The target is a family 2 glycosyl transferase from Frankiaceae, possibly a single domain of it.

Target sequence: MAAALTDACIINHNSSEFTELALRTLIRTHQHRIDDGELRITVIDNHSTDEGLDNLRNAVRELPATWERSPWPAADSTVNSHGDVLRAFVQAHEDASHLWFVDADIVFRQPDCLGVMLTDLAARPDLWAVQARFHWLESNHGPGTSLNIWAGRHQRLWAGIGQPPDRPFPGSHKRRCHPACALVANTPTFRRVTDIIGLSAALIISVDERLAGFADTLGLASLAMETHGLHLRWSPFFGQ

Starting binder sequence: MNIVIFIRFNPKTKKKEVEIFLILPGDPKIPVPVRVPKSIIEIISSSSSFEEILKNPEIRKFIKKVIKKAKKLLKKLKKK

A model of the two together, with the target as the first chain:
């Protein structure tokens, strides 16, 4: 019998004070899930050198969470290693039913956000992930809020890998699973997409080489899930 | 058809690698790896951004070659 288990991942990179707050608020609002063996939390340090690092490491070791280091060498500016760390986390966490990607700057203010997200994910069989709605997503995802420096062209690039060409990218944060706070069903399909395509950012060049863009972390994976008829849902839970 | 360029860590080798794939029309989950010459790897690895990569004339020349090979492959797959 498979355990109903969520494995959460918080990746730290030079944001150690924020990561500590995220971790402490996550535990405070979900202690019952941890006590019941329904939630495990891993904090992964990705080559941080900030002043709060030692405090964070010591805090994690005293809390019901696991401290890890990135399995990869330090990355230069041309490598977006966040997606590489997420991929390794997914590959190492095969036995959980769900995976929860939590950014270092998330503050959990309400009890049992996980329970709400689990319910939302289970509401339809064609959902692969539920993304929490955060204030920064609303303020950053108006026209041109993509992290892609080619924002004026990213919509056309997405058409070439299964996204409908008439669908504007700024409103398609529903299509890209942003790893900020996302709950993912750890299904065979998601695991295959992770293994084959990966979760890392990439440059995409269409057949017309005048069209190029940037697919940020989880971007290609999200589009691959869509081509399998699996969809992302926004959770309305996080109004604050 | 899309060309996808990764600069990422390879889980098997544990090293930073430049990987280039073709995603052909039809089934986007069948990526075709592209052999990348050492000179192209050096240009991509030494670049500070993807925008800088796209502006490089040697990269544009290489991409055109990849597109030509991909179109030939696509014609073989569509033969009927």
């Amino acid at each position: 019998m498979a355990a109903a288990l969520t494995d959460a991942c918080i990746i730290n990179h030079n944001s150690s004070e924020f990561t500590e707050l995220a971790l402490r608020t996550l535990i405070r609002t979900h202690q019952h899930r941890i006590d019941d063996g329904e939630l495990r939390i891993t904090v992964i340090d990705n080559h941080s050198t900030d002043e709060g690092l030692d405090n964070l490491r010591n805090a994690v070791r005293e809390l019901p969470a696991t401290w890890e280091r990135s399995p990869w060498p330090a990355a230069d500016s041309t490598v977006n290693s966040h997606g590489d760390v997420l991929r390794a986390f997914v590959q190492a966490h095969e036995d959980a039913s769900h995976l929860w990607f939590v950014d270092a700057d998330i503050v959990f203010r309400q009890p049992d956000c996980l329970g709400v997200m689990l319910t939302d994910l289970a509401a339809r069989p064609d959902l692969w992930a539920v993304q929490a709605r955060f204030h920064w997503l609303e303020s950053n995802h108006g026209p041109g809020t993509s992290l892609n420096i080619w924002a004026g062209r990213h919509q056309r690039l997405w058409a070439g890998i299964g996204q409908p060409p008439d669908r504007p990218f700024p409103g398609s944060h529903k299509r890209r699973c942003h790893p900020a706070c996302a709950l993912v069903a750890n299904t065979p399909t998601f695991r295959r997409v992770t293994d084959i395509i990966g979760l890392s950012a990439a440059l995409i060049i269409s057949v017309d080489e005048r069209l190029a863009g940037f697919a940020d972390t989880l971007g290609l994976a999200s589009l691959a899930m869509e081509t399998h008829g699996l969809h992302l849902r926004w959770s309305p839970f996080f109004g604050q | 058809m899309n060309i996808v360029i990764f600069i990422r860590f390879n889980p098997k080798t544990k090293k930073k690698e430049v990987e280039i794939f073709l995603i052909l029309p039809g089934d986007p989950k069948i990526p075709v790896p592209v052999r990348v010459p050492k000179s192209i790897i050096e240009i991509i690895s030494s670049s500070s951004s993807f925008e800088e990569i796209l502006k490089n004339p040697e990269i544009r020349k290489f991409i055109k070659k990849v597109i030509k090979k991909a179109k030939k492959l696509l014609k073989k797959l569509k033969k009927k």

All structures and outcomes here are computed predictions, and none has been tested experimentally.

## Mutant 1

The binder receives p.Met1Phe, p.Lys14Tyr, p.Lys29Asp and p.Phe50Trp. On the target, Met1 pairs backbones with Val207, Lys14 rests on Trp72, Lys29 grazes His228, and the helical Phe50 contacts Ala202, Leu203 and Phe214.

Taken together, the substitutions appear to favor binding in the model, and this mutant becomes the current lead. Phe1 adds a backbone hydrogen bond to target Asp208, Tyr14 stays on Trp72, and Asp29 hydrogen-bonds to His228. Trp50 trades target Ala202 for Val79. Better polar pairing and broader aromatic surfaces may both contribute.

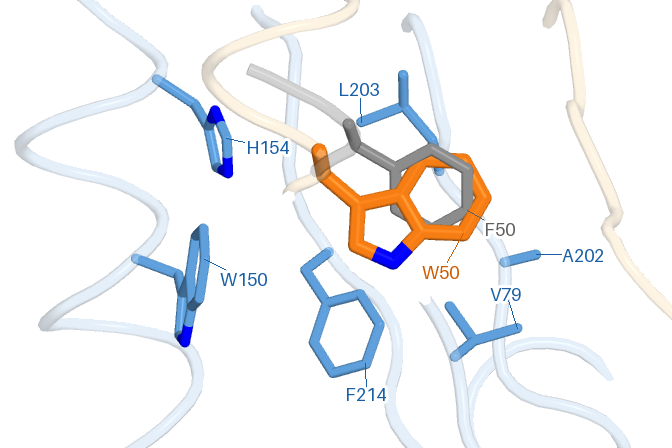
The p.Phe50Trp site, with the old side chain gray, the new one orange, and target residues including Val79, Leu203 and Phe214 blue. Dashes in these pictures mark polar contacts in a single prediction; the text counts only contacts that most of the models share.

## Mutant 2

This mutant combines p.Phe1Met, p.Arg8Ser, p.Phe9Gly and p.Tyr14Lys. Phe1 touches target Val207. In the binder's first strand, Arg8 bonds to the backbone of target Ile197, while Phe9 lies against Trp72, Pro73, Ala75, Ser81 and Asp84. Tyr14 shares target Trp72.

In this variant, the binder's predicted hold is far weaker, and the lead stands. No reliable bound arrangement emerges. Glycine removes a well-packed side chain and can loosen a strand, making it a plausible contributor.

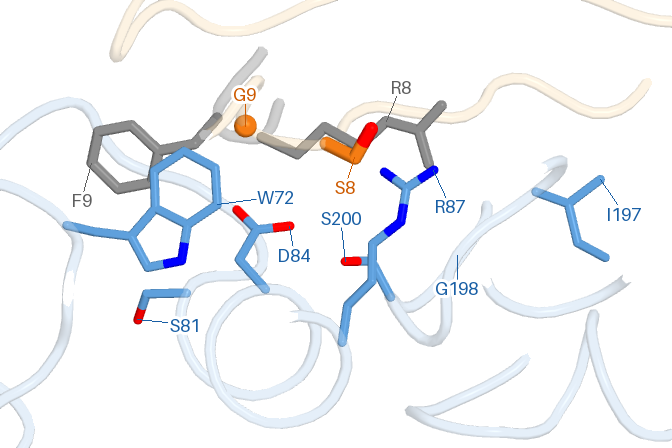
The p.Phe9Gly and p.Arg8Ser sites beside target Trp72, Asp84, Arg87 and Ile197.

## Mutant 3

The substitutions are p.Tyr14Asn, p.Asp29Ser, p.Ile44Leu and p.Glu51Asp. Tyr14 contacts target Trp72, Asp29 engages His228, and Glu51 forms a salt bridge with Arg153. Ile44 has no consistent partner.

After these changes, the binder shows a predicted loss in affinity, so they are dropped. Asn14 only skims target Trp72, Ser29 keeps its hydrogen bond but loses its packing, and Asp51 disengages. The shorter side chains probably cover less of the target.

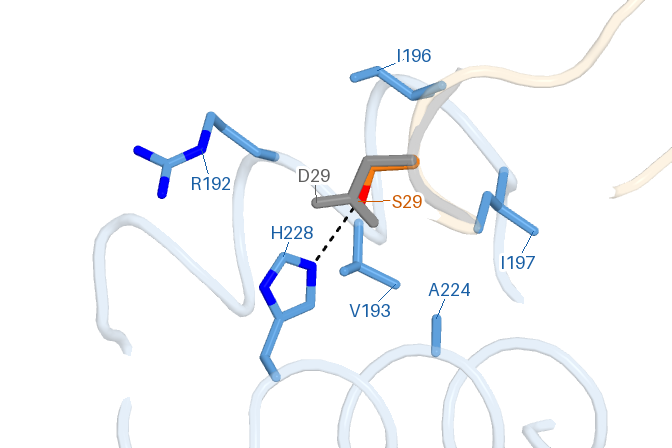
The p.Asp29Ser site near target Arg192, Ile196 and His228.

## Mutant 4

Here the binder carries p.Asn2Leu, p.Ile44Leu and p.Lys71Tyr. Asn2 touches target Ile204 and hydrogen-bonds to Ser206, Lys71 brushes Val207, and Ile44 makes no lasting contact.

When these enter the current lead, predicted binding is weakened, and they are discarded. Leu2 touches target Ile204 and Ser206 but has no side-chain group for hydrogen bonding. That loss may outweigh the new packing of Tyr71 on target Val207.

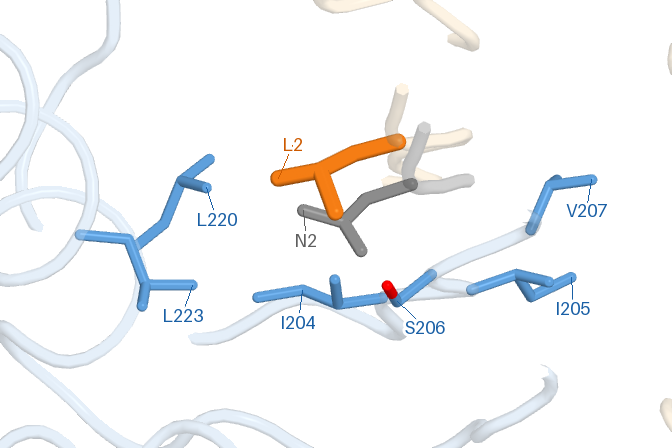
The p.Asn2Leu site beside target Ile204 and Ser206.

## Mutant 5

Next come p.Asn2Glu, p.Phe9Thr and p.Tyr14Lys. Asn2 bonds to target Ser206, while Phe9 and Tyr14 both meet Trp72.

The model flags this mutant as probably far looser than the current lead, which stays. Glu2 loses the bond to target Ser206, and Lys14 moves to Pro73. Thr9 gains a hydrogen bond to target Asp84 but packs only against Trp72. The extra bond seems poor compensation for removing both rings.

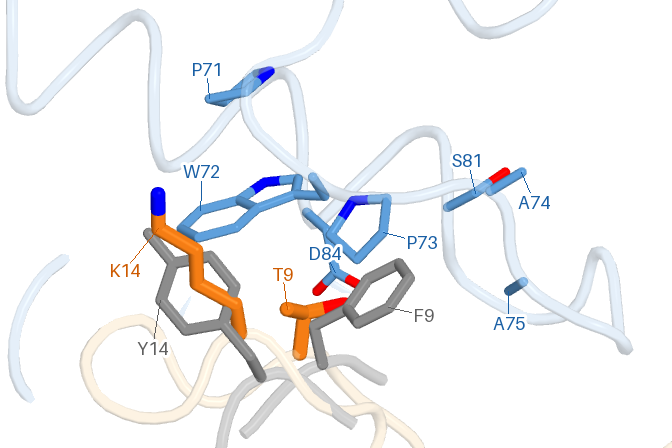
The p.Phe9Thr and p.Tyr14Lys sites around target Trp72, Pro73 and Asp84.

## Mutant 6

This set is p.Ile3Lys, p.Ile5Ser, p.Tyr14Leu and p.Lys55Trp. Ile3 and Ile5 pair backbones with target Ile205 and Leu203, joining two strands edge to edge. Tyr14 touches target Trp72, and Lys55 touches Leu157.

Together, these appear to disfavor predicted binding strongly, and none is kept. The model cannot place the binder with confidence. Isoleucine favors strands and suits greasy neighbors, so polar replacements may undermine the pairing.

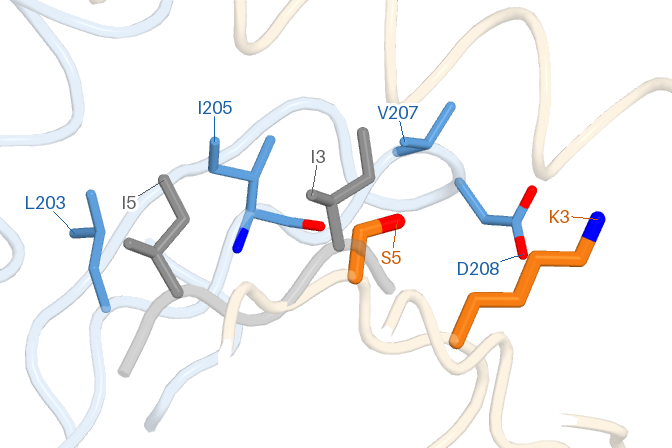
The p.Ile5Ser and p.Ile3Lys sites, overlaid on the lead's pose, beside target Leu203, Ile205 and Val207.

## Mutant 7

The binder takes p.Phe6Gln, p.Ile20Val, p.Pro25Tyr and p.Glu51Lys. Phe6 lies on target Ser200, Ala202 and Leu220, and Glu51 contacts Arg153 and Leu157. Ile20 and Pro25 have no regular partners.

In this variant, the predicted hold is stronger, making it the current lead. Gln6 gives up target Leu220 but hydrogen-bonds to the backbone at Ile197 and Ser200, possibly satisfying exposed polar groups. The other three make no stable contact, so the salt bridge from position 51 looks dispensable.

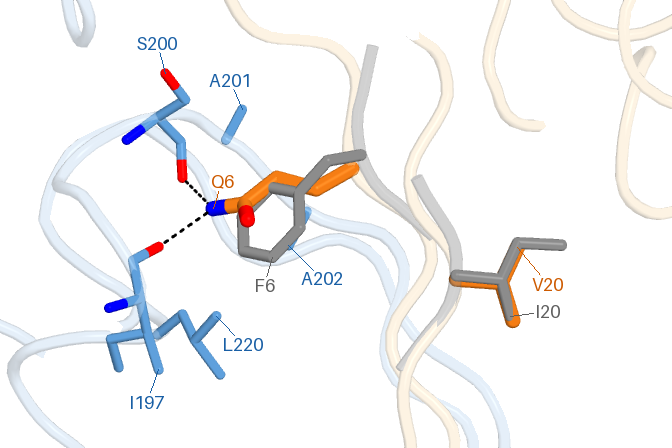
The p.Phe6Gln and p.Ile20Val sites, with target Ile197, Ser200, Ala202 and Leu220.

## Mutant 8

This mutant has p.Ile5Ala, p.Ile7Thr, p.Phe9Ile and p.Ile44Val. Along the first strand, Ile5 meets target Leu203, Ile7 meets Val79, and Phe9 meets Trp72 and its neighbors. Ile44 has no settled contact.

After these substitutions, predicted affinity falls steeply, and the lead is retained. No dependable pose is found. Shrinking three side chains along one face of the strand probably removes too much hydrophobic packing.

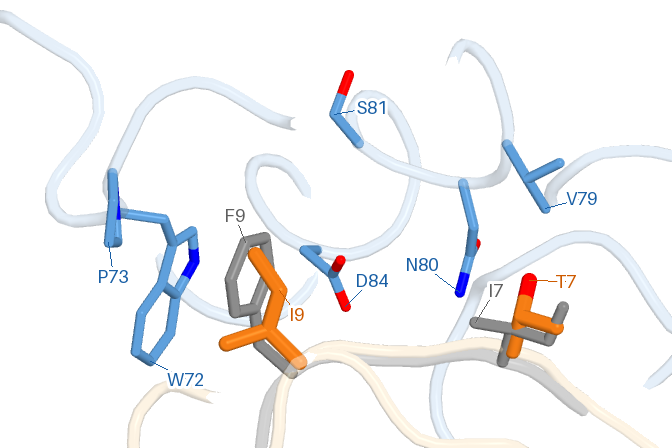
The p.Phe9Ile and p.Ile7Thr sites near target Trp72, Val79 and Asp84.

## Mutant 9

The changes are p.Val4Asp, p.Phe9Trp, p.Ile44Asn and p.Trp50Phe. Val4 contacts target Leu220, Phe9 the Trp72 patch, and Trp50 both Leu203 and Phe214. Ile44 again lacks a partner.

When these are introduced, modelled binding is greatly weakened, and they are set aside. The binder has no trustworthy placement. Aspartate beside a leucine could be costly, as could extra bulk at position 9, but the effects cannot be separated.

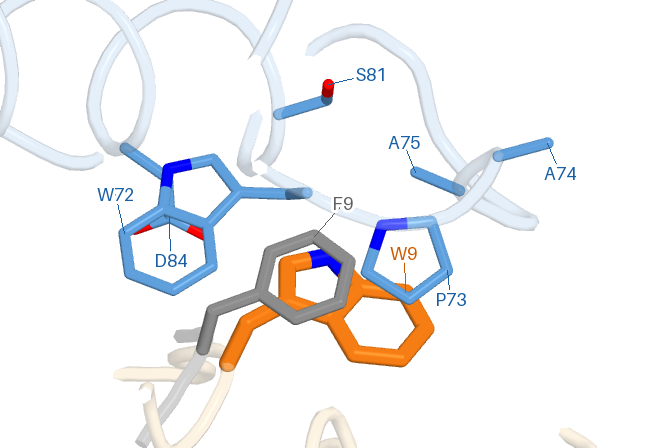
The p.Phe9Trp site beside target Trp72, Pro73, Ser81 and Asp84.

## Mutant 10

Now come p.Phe9Val, p.Pro28Ile, p.Ser45Leu and p.Trp50Tyr. On the target, Phe9 occupies the Trp72 patch, Pro28 touches Ala224 and Thr227, Ser45 grazes Thr78, and Trp50 covers Leu203 and Phe214.

The model flags this mutant as probably indistinguishable from the current lead, which remains. Val9 keeps target Trp72 and Asp84, and Ile28 reaches Ile197. Tyr50 packs more widely and bonds to the backbone of target Ala201, perhaps offsetting the smaller valine. A ring at position 9 is therefore not essential in this context.

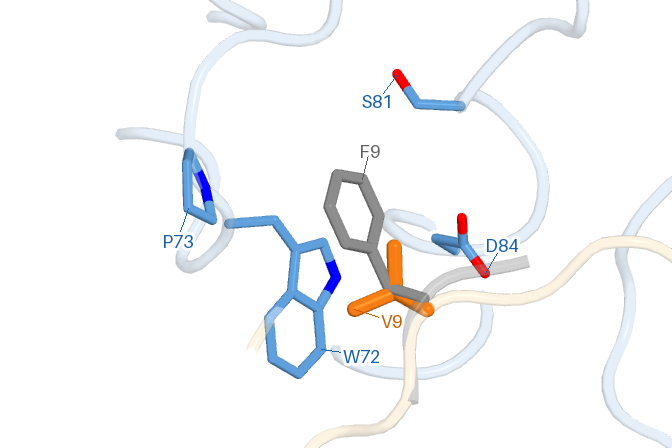
The p.Phe9Val site beside target Trp72, Pro73 and Asp84.

## Mutant 11

This one combines p.Phe1Met, p.Asn2Ser, p.Phe9Thr and p.Asp29Lys. Phe1 holds target Val207, Asn2 bonds to Ser206, and Phe9 covers the Trp72 patch. In this lead, Asp29 pairs with target Arg192 as well as His228.

As a group, these appear strongly unfavorable for predicted binding and are not kept. Met1 preserves its contacts, but Ser2 loses its hydrogen bond, and Lys29 replaces a salt bridge with a charge like that of target Arg192. Thr9 resembles valine in size, so its polarity may add to the cost.

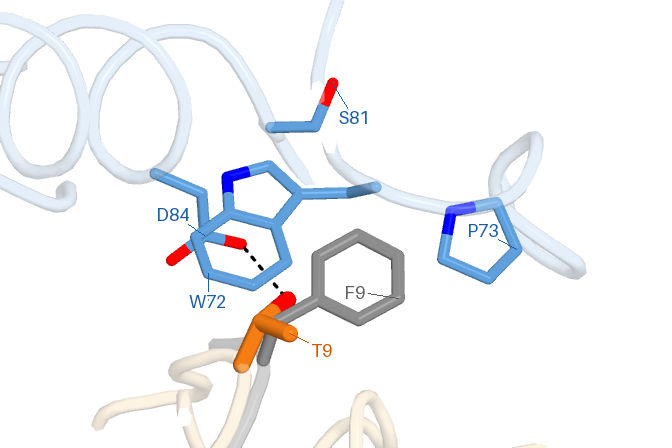
The p.Phe9Thr site near target Trp72, Ser81 and Asp84.

## Mutant 12

The substitutions are p.Asn2Asp, p.Arg8Asn, p.Pro11Ser and p.Lys51Asp. Asn2 bonds to target Ser206, and Arg8 to the backbone of Ile196 and Ile197, despite the like charge of nearby Arg87. Pro11 rests on target Trp72, while Lys51 has no steady partner.

In this variant, the computed hold is far weaker, so the lead is unchanged. The binder shifts: Asp2 loses its hydrogen bond, Asn8 bonds to target Ser200 instead, and Ser11 scarcely reaches Trp72. These lost anchors probably outweigh any relief of charge repulsion.

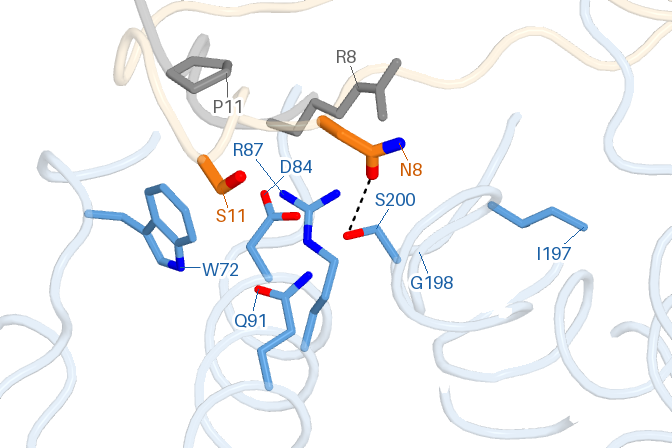
The p.Arg8Asn and p.Pro11Ser sites near target Trp72, Arg87, Ile197 and Ser200.

## Mutant 13

The binder receives p.Gln6Met, p.Asp29Leu and p.Arg60Tyr. Gln6 bonds to the target backbone at Ile197 and Ser200, Asp29 pairs with Arg192 and His228, and the helical Arg60 skims Trp158.

After these substitutions, the binder shows a predicted gain in affinity and becomes the current lead. Met6 restores contact with target Leu220, and Leu29 nestles among Arg192, Val193, Ile196 and His228. Tyr60 rests on target Leu157 and bonds to the backbone of Arg156. The added packing seems to repay the polar contacts surrendered at positions 6 and 29.

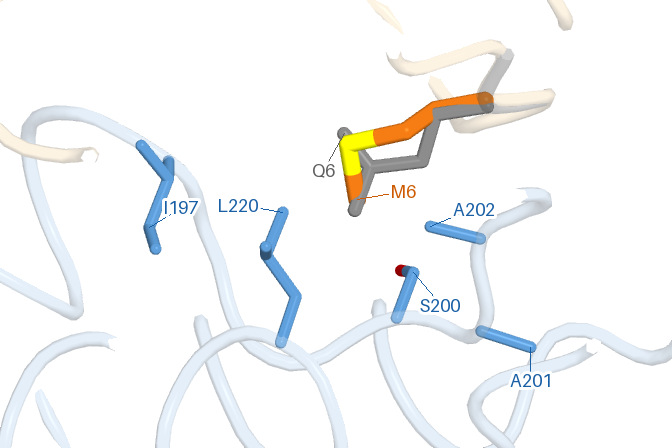
The p.Gln6Met site beside target Ser200, Ala202 and Leu220.

## Mutant 14

Here the changes are p.Phe1Met, p.Phe9Lys and p.Tyr60Arg. These three rings contact target Val207, Trp72 and Leu157, respectively.

When the set enters the current lead, predicted binding is sharply weakened, and it is rejected. The pose moves, Met1 and Arg60 disengage, and Lys9 turns to target Val79. Methionine has held position 1 before, so its detachment may follow from the other changes.

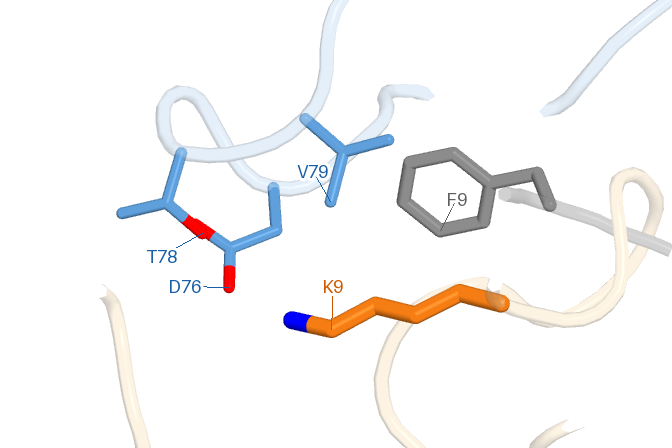
The p.Phe9Lys site, with the old binder overlaid on the new pose, near target Asp76, Thr78 and Val79.

## Mutant 15

This mutant carries p.Pro11Ile, p.Gly26Tyr, p.Asp27Asn and p.Lys64Asn. Among the loop residues, Pro11 touches target Trp72, Gly26 grazes Thr227, and Asp27 bonds to His228. Lys64 has no consistent contact.

The model flags it as probably far looser than the current lead, which stays. No convincing pose remains to explain why, although replacing proline and glycine could distort the loops.

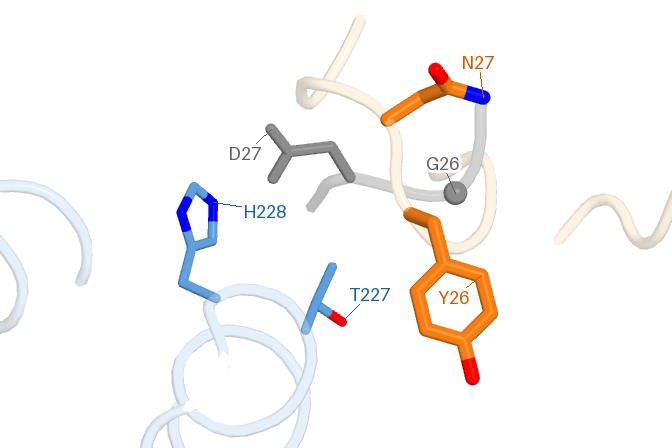
The p.Gly26Tyr and p.Asp27Asn sites, overlaid on the lead's pose, beside target Thr227 and His228.

## The overall best and what the target favors

Mutant 13, which builds on mutants 1 and 7, is predicted to bind far better than the starting design, with a confidently modelled interface.

Its sequence is: FNIVIMIRFNPKTYKKEVEVFLILYGDPLIPVPVRVPKSIIEIISSSSSWKEILKNPEIYKFIKKVIKKAKKLLKKLKKK

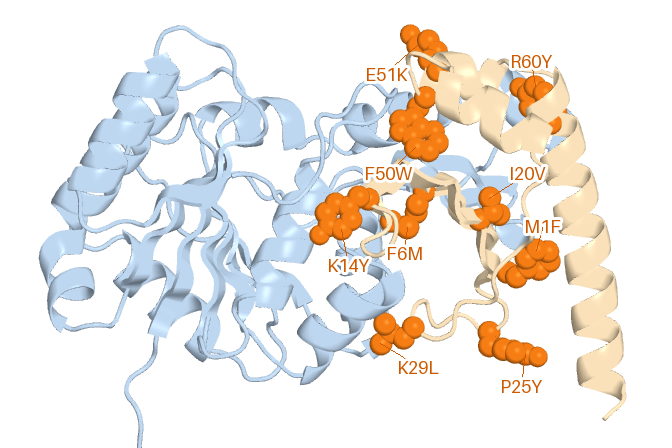
The final complex, with the target pale blue, the binder pale orange, and side chains that differ from the start as orange spheres.

The predictions favor a binder strand that pairs through positions 1, 3 and 5 with target Val207, Ile205 and Leu203, with hydrophobic side chains at 3, 4, 5 and 7. Asn2 supplies a hydrogen bond to target Ser206, and Arg8 one to the Ile197 backbone. Around target Trp72, they favor Pro11, Tyr14 and a nonpolar residue at 9, where phenylalanine serves and valine is tolerated in one combination.

Elsewhere, the best design places methionine at 6 against target Leu220, leucine at 29 against Val193 and Ile196, an aromatic at 50 against Leu203 and Phe214, and tyrosine at 60 against Leu157. The predictions argue against charging or stripping the strand's hydrophobic side chains, putting polar residues at 9, giving up the Asn2 hydrogen bond, and replacing the loop proline at 11. Because every mutant changes several positions, each preference remains an inference.